Antibody Fv variants against hydroxymethylglutaryl-CoA reductase

This site on hydroxymethylglutaryl-CoA reductase from the Terrabacteria group posed a mixed chemical problem. A binder had to cover exposed hydrophobic side chains while accommodating a charged arginine and the polar backbone of a loop. All structures and binding changes described here were computed, and none was checked by measurement.

Target sequence: MPSFLLKRLYVKGSLRNNDDGFQLQLRNSLGSGYAREMLPLTLDGQEIPKENCSFVVEGKETRFTQVSPENPFTLALNRDTTLLVKGQTLSPGAHRIGIGFIVQGIGPLSFEVTDVLGDPV

Starting Fv: VH: QVQLQQSGPRLVRPSQTLSLTCAISGDSVSASNIFWSWIRQSPSRGLEWLGRTIYHEKFHNDYAVSVKSRITVNPDTSRNQFTLQLNSVTPEDTALYYCARLYLEDDDRPRYYFDYWGQGTLVTVSS VL: QSALTQPASVSGSPGQSITISCTGTSSFPIENNEVNWYQQHPDKAPKVLLYEDSERISGVSSRFSGSKSGNTASLTISGLQAEDQADYHCSSYDIILRFVFGGGTKLTVL

Modelled complex:
Amino acid sequence: MPSFLLKRLYVKGSLRNNDDGFQLQLRNSLGSGYAREMLPLTLDGQEIPKENCSFVVEGKETRFTQVSPENPFTLALNRDTTLLVKGQTLSPGAHRIGIGFIVQGIGPLSFEVTDVLGDPV
Amino acid sequence: QVQLQQSGPRLVRPSQTLSLTCAISGDSVSASNIFWSWIRQSPSRGLEWLGRTIYHEKFHNDYAVSVKSRITVNPDTSRNQFTLQLNSVTPEDTALYYCARLYLEDDDRPRYYFDYWGQGTLVTVSS
Amino acid sequence: QSALTQPASVSGSPGQSITISCTGTSSFPIENNEVNWYQQHPDKAPKVLLYEDSERISGVSSRFSGSKSGNTASLTISGLQAEDQADYHCSSYDIILRFVFGGGTKLTVL
């Protein structure tokens, strides 16, 4: 139900290749919450193993597998987050990226964005 | 210039359905980026958000967990209004009911508050 | 049982400053959540005064100010006036914009 609203989290135009994979950015312009689990990213409908997914907040990288109820990911207002995927780069053109998390007190939230691959980092 | 005018019965018996209407002028129930919401107020619980509807390609509803099993919000584009239905009421549902508007600004500075409210309808649930 | 905790009542004399607190609970912490403040006069619907912890709605007197430290938000009213006598409600929301409110605070002037 709220997937169209959750798309406000995505920074349009932020999809880019990097040295060993690709990345995209979120900026929370909604309310706040605590994700007790990150769900695997999807690329064009295909699930990416959590082991290959991480996020960077204020220069500090955390793997998706490190997020737990005891060590949640904070979805704080106006916080920039870079999502990193390792082990595969993207071909030119548009891609569909699925993003999801399990939020304390709410449950699973997910949304999909389509963006065009920009210049490499 | 936006006005929200409420109507509906003031007395409902336990186990029946509470039904209230909020008529909109100066705006449209199907306008984009607007939450059309129901909020109630009682001495014991204060203000309590109940749920909302919003149009985005179709109407989308969301409800407070506490009432989710009993509540429906129904938009009506032909009459430019939205209704609250609350099933299986008990005396705990006695409250002053408000409809309210929240506009989702389409810019990079989010502002999330209820800017226009109906006049309120006091509903008593009693035998 | 409110998701946010407010004192039931506060009082002050004309010309003084008063502060109304709003504290998050275990079911809804507010350290990282935005807080709004509403004023409600008797027999009237609430009216928003502040949003994003401290931002005033256009036309709201600068006598009204807001702040947040940790898990507690505060509404401060300086130069208290008789018309400030009302109920005050704090509110917050989660990532999918579901809203919660404090229990409300009755402000008595004089």

Numbering is sequential along each chain, with HC marking the binder's heavy chain and LC its light chain. At the start, HC F35 and CDR-H2 covered target L5 and F4 on a helix, while CDR-H3 reached target R8, S29 and L30. The LC lay along target L30 to Y34 and extended to target L77 and I106. Each step was compared with the baseline, the best design up to that point.

Step 1. Predicted binding strength for HC N61S+Y112T was about level with the baseline, which was kept. In CDR-H3, threonine lost the tyrosine's packing against target S29 and L30 and its hydrogen bond to the S29 backbone. New contacts from HC L104 and D106 to target R8 may have compensated. HC 61, in CDR-H2, made no lasting contact in either form.

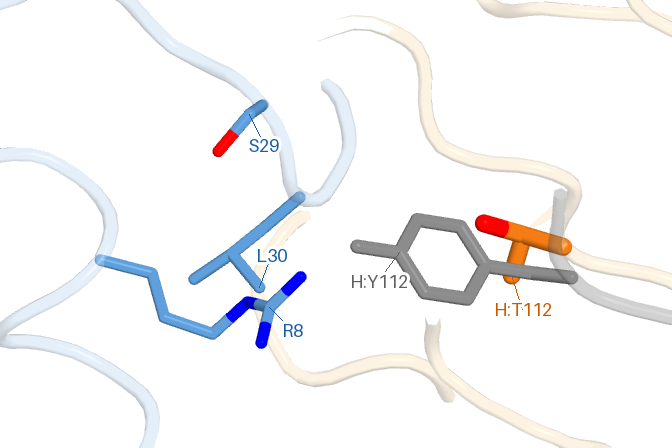
HC Y112T near target R8, S29 and L30, with the old side chain gray, the new one orange and target residues blue. The close-ups each come from a single predicted structure, whose polar contacts are dashed; the discussion ignores those that don't recur across predictions.

Step 2. With LC D94E+L97N, recognition was expected to deteriorate, so neither CDR-L3 substitution was retained. The longer glutamate reached target G33, V103 and the Y34 backbone, while asparagine left target L30 for M1 and I106. Between them, LC I95 lost target L9 and G31, suggesting that the new contacts did not repay the disturbed hydrophobic packing.

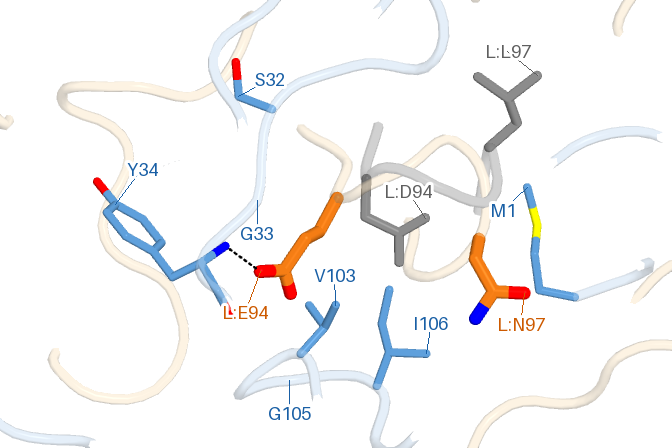
LC D94E+L97N with target M1, G33, Y34, V103 and I106.

Step 3. The HC Y112H + LC N32M variant was predicted to engage the target more strongly and became the baseline. Histidine hydrogen-bonded to the backbone of target L30 as well as S29, giving up the tyrosine's packing. In CDR-L1, methionine rested against target Y34, where asparagine had formed a hydrogen bond. Better pairing with exposed backbone may have helped, but neither substitution was isolated.

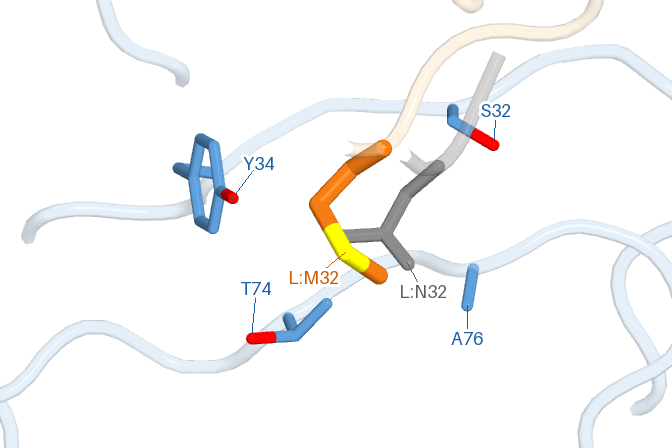
LC N32M with target S32, Y34, T74 and A76.

Step 4. Computed binding strength for HC E105P + LC I96A was higher, and both were carried forward. Proline gave up a CDR-H3 backbone hydrogen bond to target R8, but neighboring HC D106 gained a salt bridge to that arginine, perhaps because the stiffer loop positioned it. In CDR-L3, alanine kept target I106 and released M1 and L109, while LC I95 regained target L9.

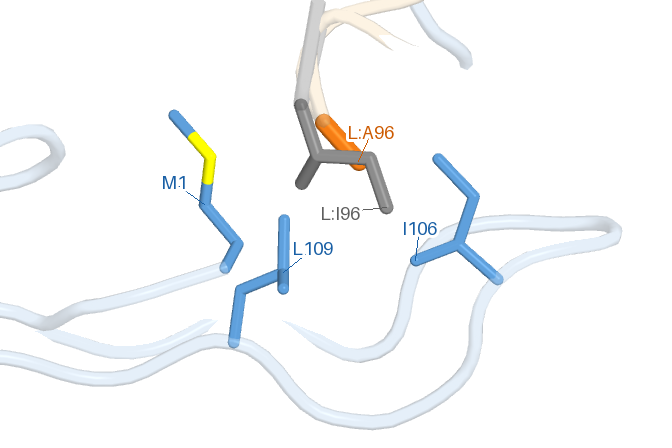
LC I96A with target M1, I106 and L109.

Step 5. With HC F35R+R52H, recognition was predicted to deteriorate sharply, and the baseline stood. Arginine in CDR-H1 only grazed target L5, which the phenylalanine had covered, and histidine in CDR-H2 lost a faint contact with target M1. HC L104 also lost its hydrogen bond to target R8. Placing a charge beside an exposed leucine was a plausible cause, although HC R52H may have contributed.

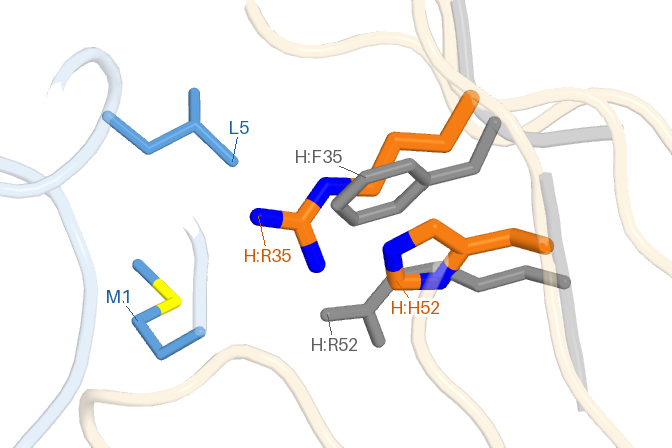
HC F35R+R52H with target M1 and L5.

Step 6. The HC D108G + LC R98I variant engaged the target about as strongly as the baseline in the predictions and was not adopted. HC 108, in CDR-H3, only skimmed target N78 before and after. LC 98, in CDR-L3, lost marginal contact with target G105 and I106. Both charges apparently lay too far toward the rim to matter much.

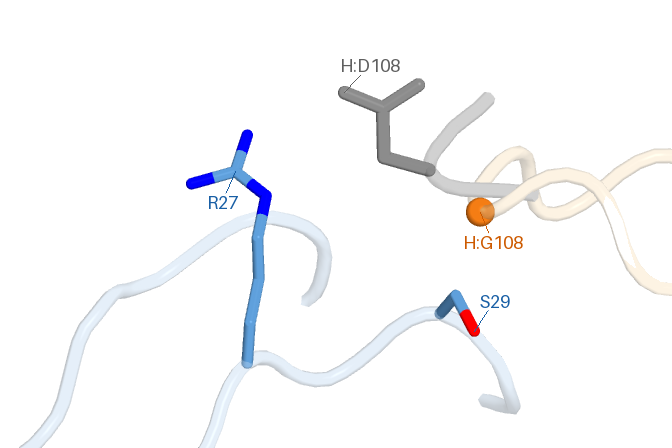
HC D108G with target R27 and S29.

Step 7. Modelled binding strength for HC N33D + LC Y93S+I95L seemed level with the baseline, which remained. Aspartate in CDR-H1 turned a hydrogen bond to target R8 into a salt bridge. In CDR-L3, leucine preserved the backbone pairing with target S32 and added L30 and L109, while serine lost the ring's packing on target G31. Gains and losses may have cancelled.

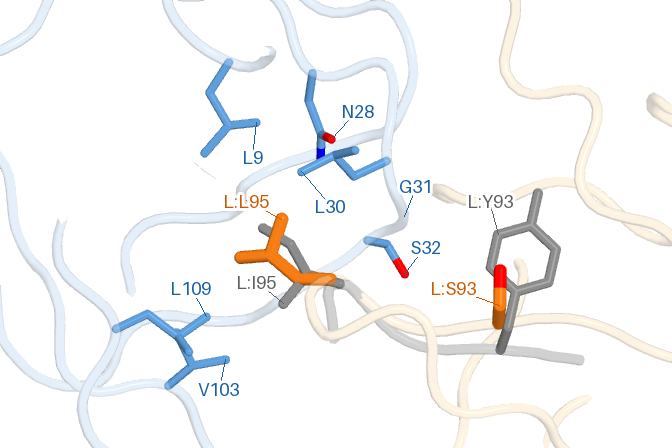
LC Y93S+I95L with target L9, L30, G31, S32 and L109.

Step 8. With LC Y93F+R98Q, recognition was expected to continue essentially unaltered, and the pair was set aside. Phenylalanine stayed against target G31 and added L77, suggesting that the tyrosine hydroxyl was dispensable. Glutamine made no persistent contact. Elsewhere, HC D106 lost its salt bridge to target R8 without an evident net cost.

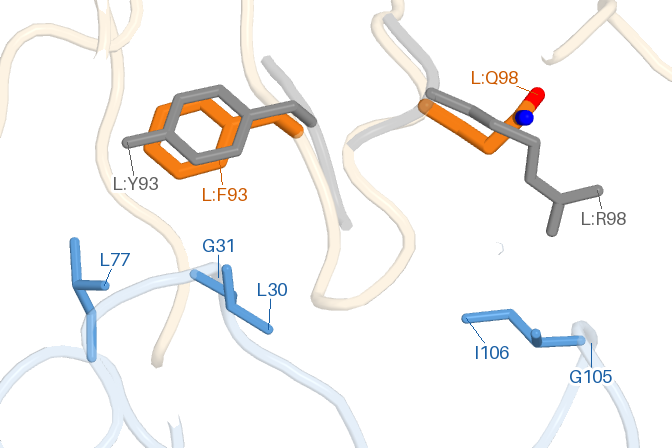
LC Y93F+R98Q with target G31, L77, G105 and I106.

Step 9. The HC L104I+D108G variant was computed to engage the target about as strongly as the baseline and did not replace it. Isoleucine kept the CDR-H3 backbone hydrogen bond to target R8, as might be expected of a main-chain interaction, and added packing against target L5. Glycine again sat at the fringe, near target S29 and N78.

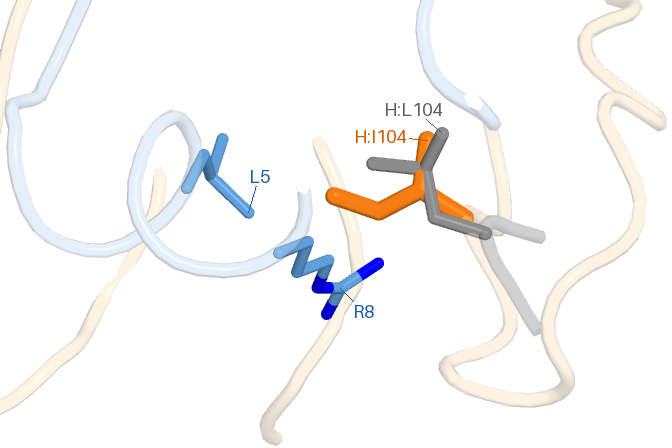
HC L104I with target L5 and R8.

Step 10. Predicted binding strength for HC P110L + LC D94L was far lower, and both were dropped. HC L110 kept target L77 and N78 and added S29, yet other CDR-H3 residues lost hydrogen bonds to target R8 and L30. LC L94 no longer met target I106. The proline and aspartate may have supported their loops' shapes in ways leucine could not, though their separate shares were unknown.

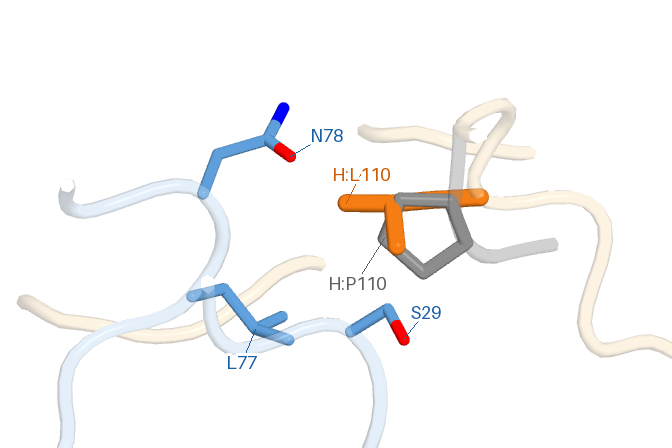
HC P110L with target S29, L77 and N78.

Step 11. With LC M32L+A96F, recognition was predicted to deteriorate, leaving the baseline in place. Leucine lay broadly against the target around Y34 but lost the backbone hydrogen bond to S32. Phenylalanine reached target M1 and L109, while LC I95 lost target L9. This reversed the pattern of step 4, suggesting that bulk at LC 96 could unseat its neighbor.

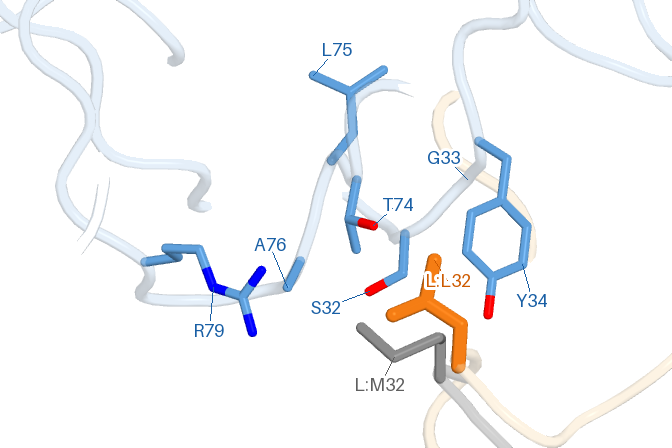
LC M32L with target S32, G33, Y34, T74 and A76.

Step 12. The LC D94Y+I95L variant was modelled as engaging the target less strongly and was not kept. Tyrosine lost the aspartate's contact with target I106. Leucine held its backbone pairing with target S32 but shifted from L9, G31 and L75 to L30 and L109. Because LC I95L had been tolerated in step 7, suspicion fell mainly on LC D94Y.

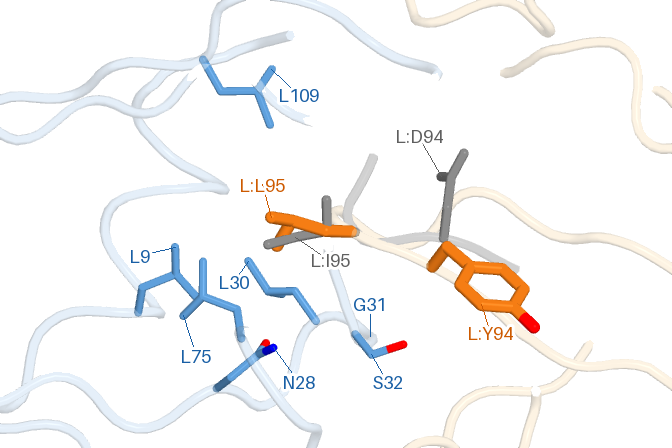
LC D94Y+I95L with target L9, L30, S32, L75 and L109.

Step 13. Computed binding strength for HC D108G + LC M32N+N33G was higher, making this the baseline. The restored asparagine hydrogen-bonded to target Y34, and its backbone paired with target L77 in place of S32. LC E34 gained a hydrogen bond to target N78, and LC Y93 met target L77. Both glycines made only glancing contact, but LC G33 may have allowed CDR-L1 to settle differently.

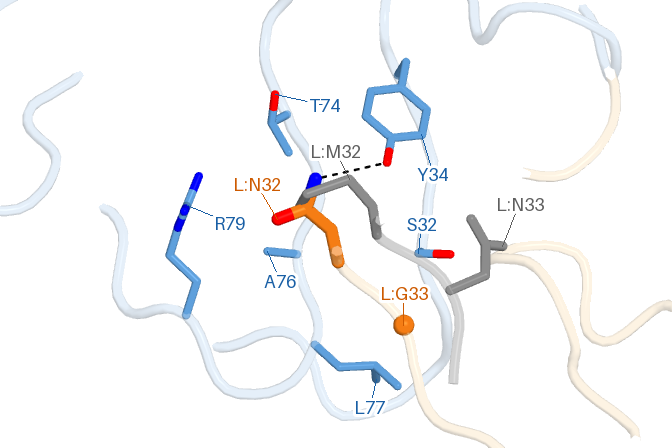
LC M32N+N33G with target S32, Y34, T74, A76 and L77.

Step 14. With HC P105Q + LC Y93N, recognition was expected to stay much the same, so the baseline held. Glutamine restored a backbone hydrogen bond to target R8 as HC D106 lost its salt bridge there. Asparagine exchanged packing on target G31 and L77 for a hydrogen bond to the L30 backbone. These looked like roughly even trades.

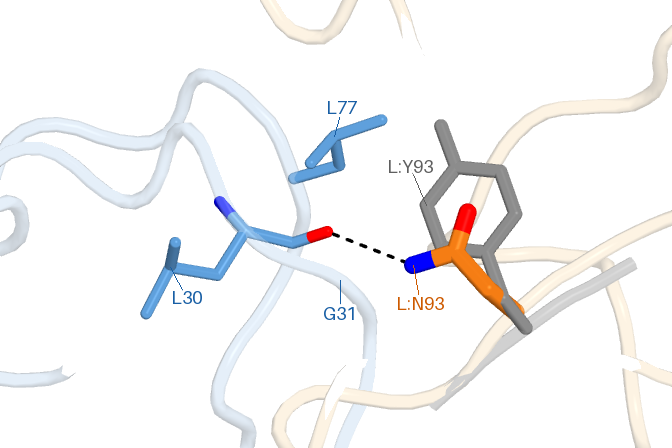
LC Y93N with target L30, G31 and L77.

Step 15. The HC N33D+H112Y + LC E34S variant was predicted to engage the target about as strongly as the baseline and was not carried forward. Aspartate again formed a salt bridge with target R8, and tyrosine replaced the hydrogen bond to target L30 with packing. In CDR-L1, the short serine lost target N78 and scarcely reached L77, possibly offsetting any gain.

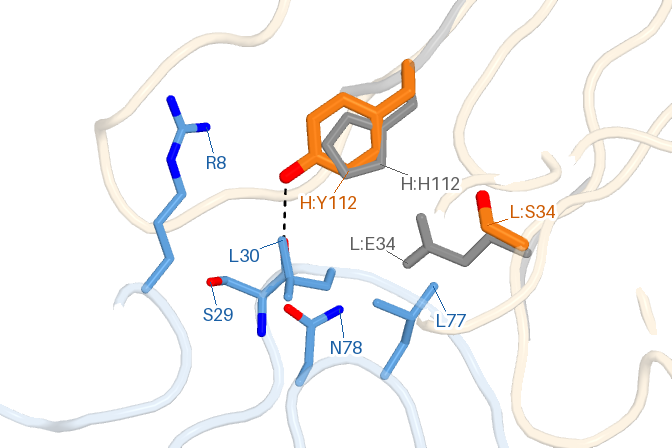
HC H112Y + LC E34S with target S29, L30, L77 and N78.

The best design came from step 13 and was predicted to bind far better than the start. It carried HC E105P+D108G+Y112H and LC N33G+I96A, with LC 32 returned to asparagine.

Final Fv: VH: QVQLQQSGPRLVRPSQTLSLTCAISGDSVSASNIFWSWIRQSPSRGLEWLGRTIYHEKFHNDYAVSVKSRITVNPDTSRNQFTLQLNSVTPEDTALYYCARLYLPDDGRPRHYFDYWGQGTLVTVSS VL: QSALTQPASVSGSPGQSITISCTGTSSFPIENGEVNWYQQHPDKAPKVLLYEDSERISGVSSRFSGSKSGNTASLTISGLQAEDQADYHCSSYDIALRFVFGGGTKLTVL

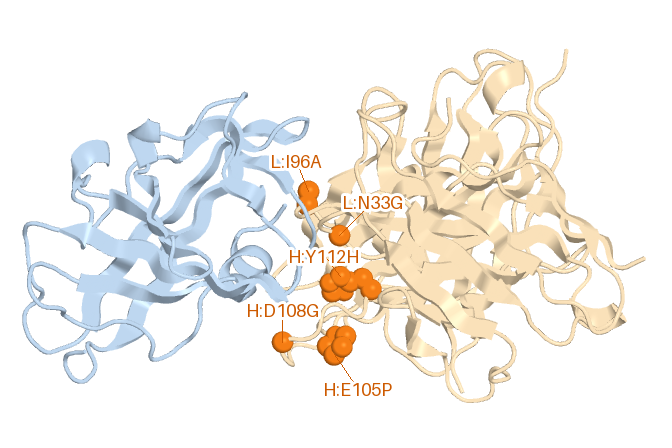
The final complex, with the target pale blue, the binder pale orange and side chains that differ from the start as orange spheres.

The predictions favored hydrophobic cover combined with hydrogen bonds to the target's loop backbone. On the helix, they favored aromatic HC F35 against target L5, with HC I54, H56 and H60, never varied, around target F4. Target R8 took polar partners from HC N33, the HC L104 backbone and HC D106, although variants adding a salt bridge from HC 33 brought no net gain. Along the loops, the preferred arrangement had a hydrogen-bonding ring at HC 112, a branched hydrophobic residue at LC 95, a small one at LC 96, leucine at LC 97, and asparagine followed by glycine at LC 32 and 33. HC 108, LC 93 and LC 98 tolerated change.

The predictions also favored keeping LC D94, since every variant that replaced it fared worse. They argued against a charge at HC 35, loss of HC R52 or P110, an aromatic at LC 96, leucine at LC 32 and a polar residue at LC 97, though each of these cautions rested on substitutions made in combination.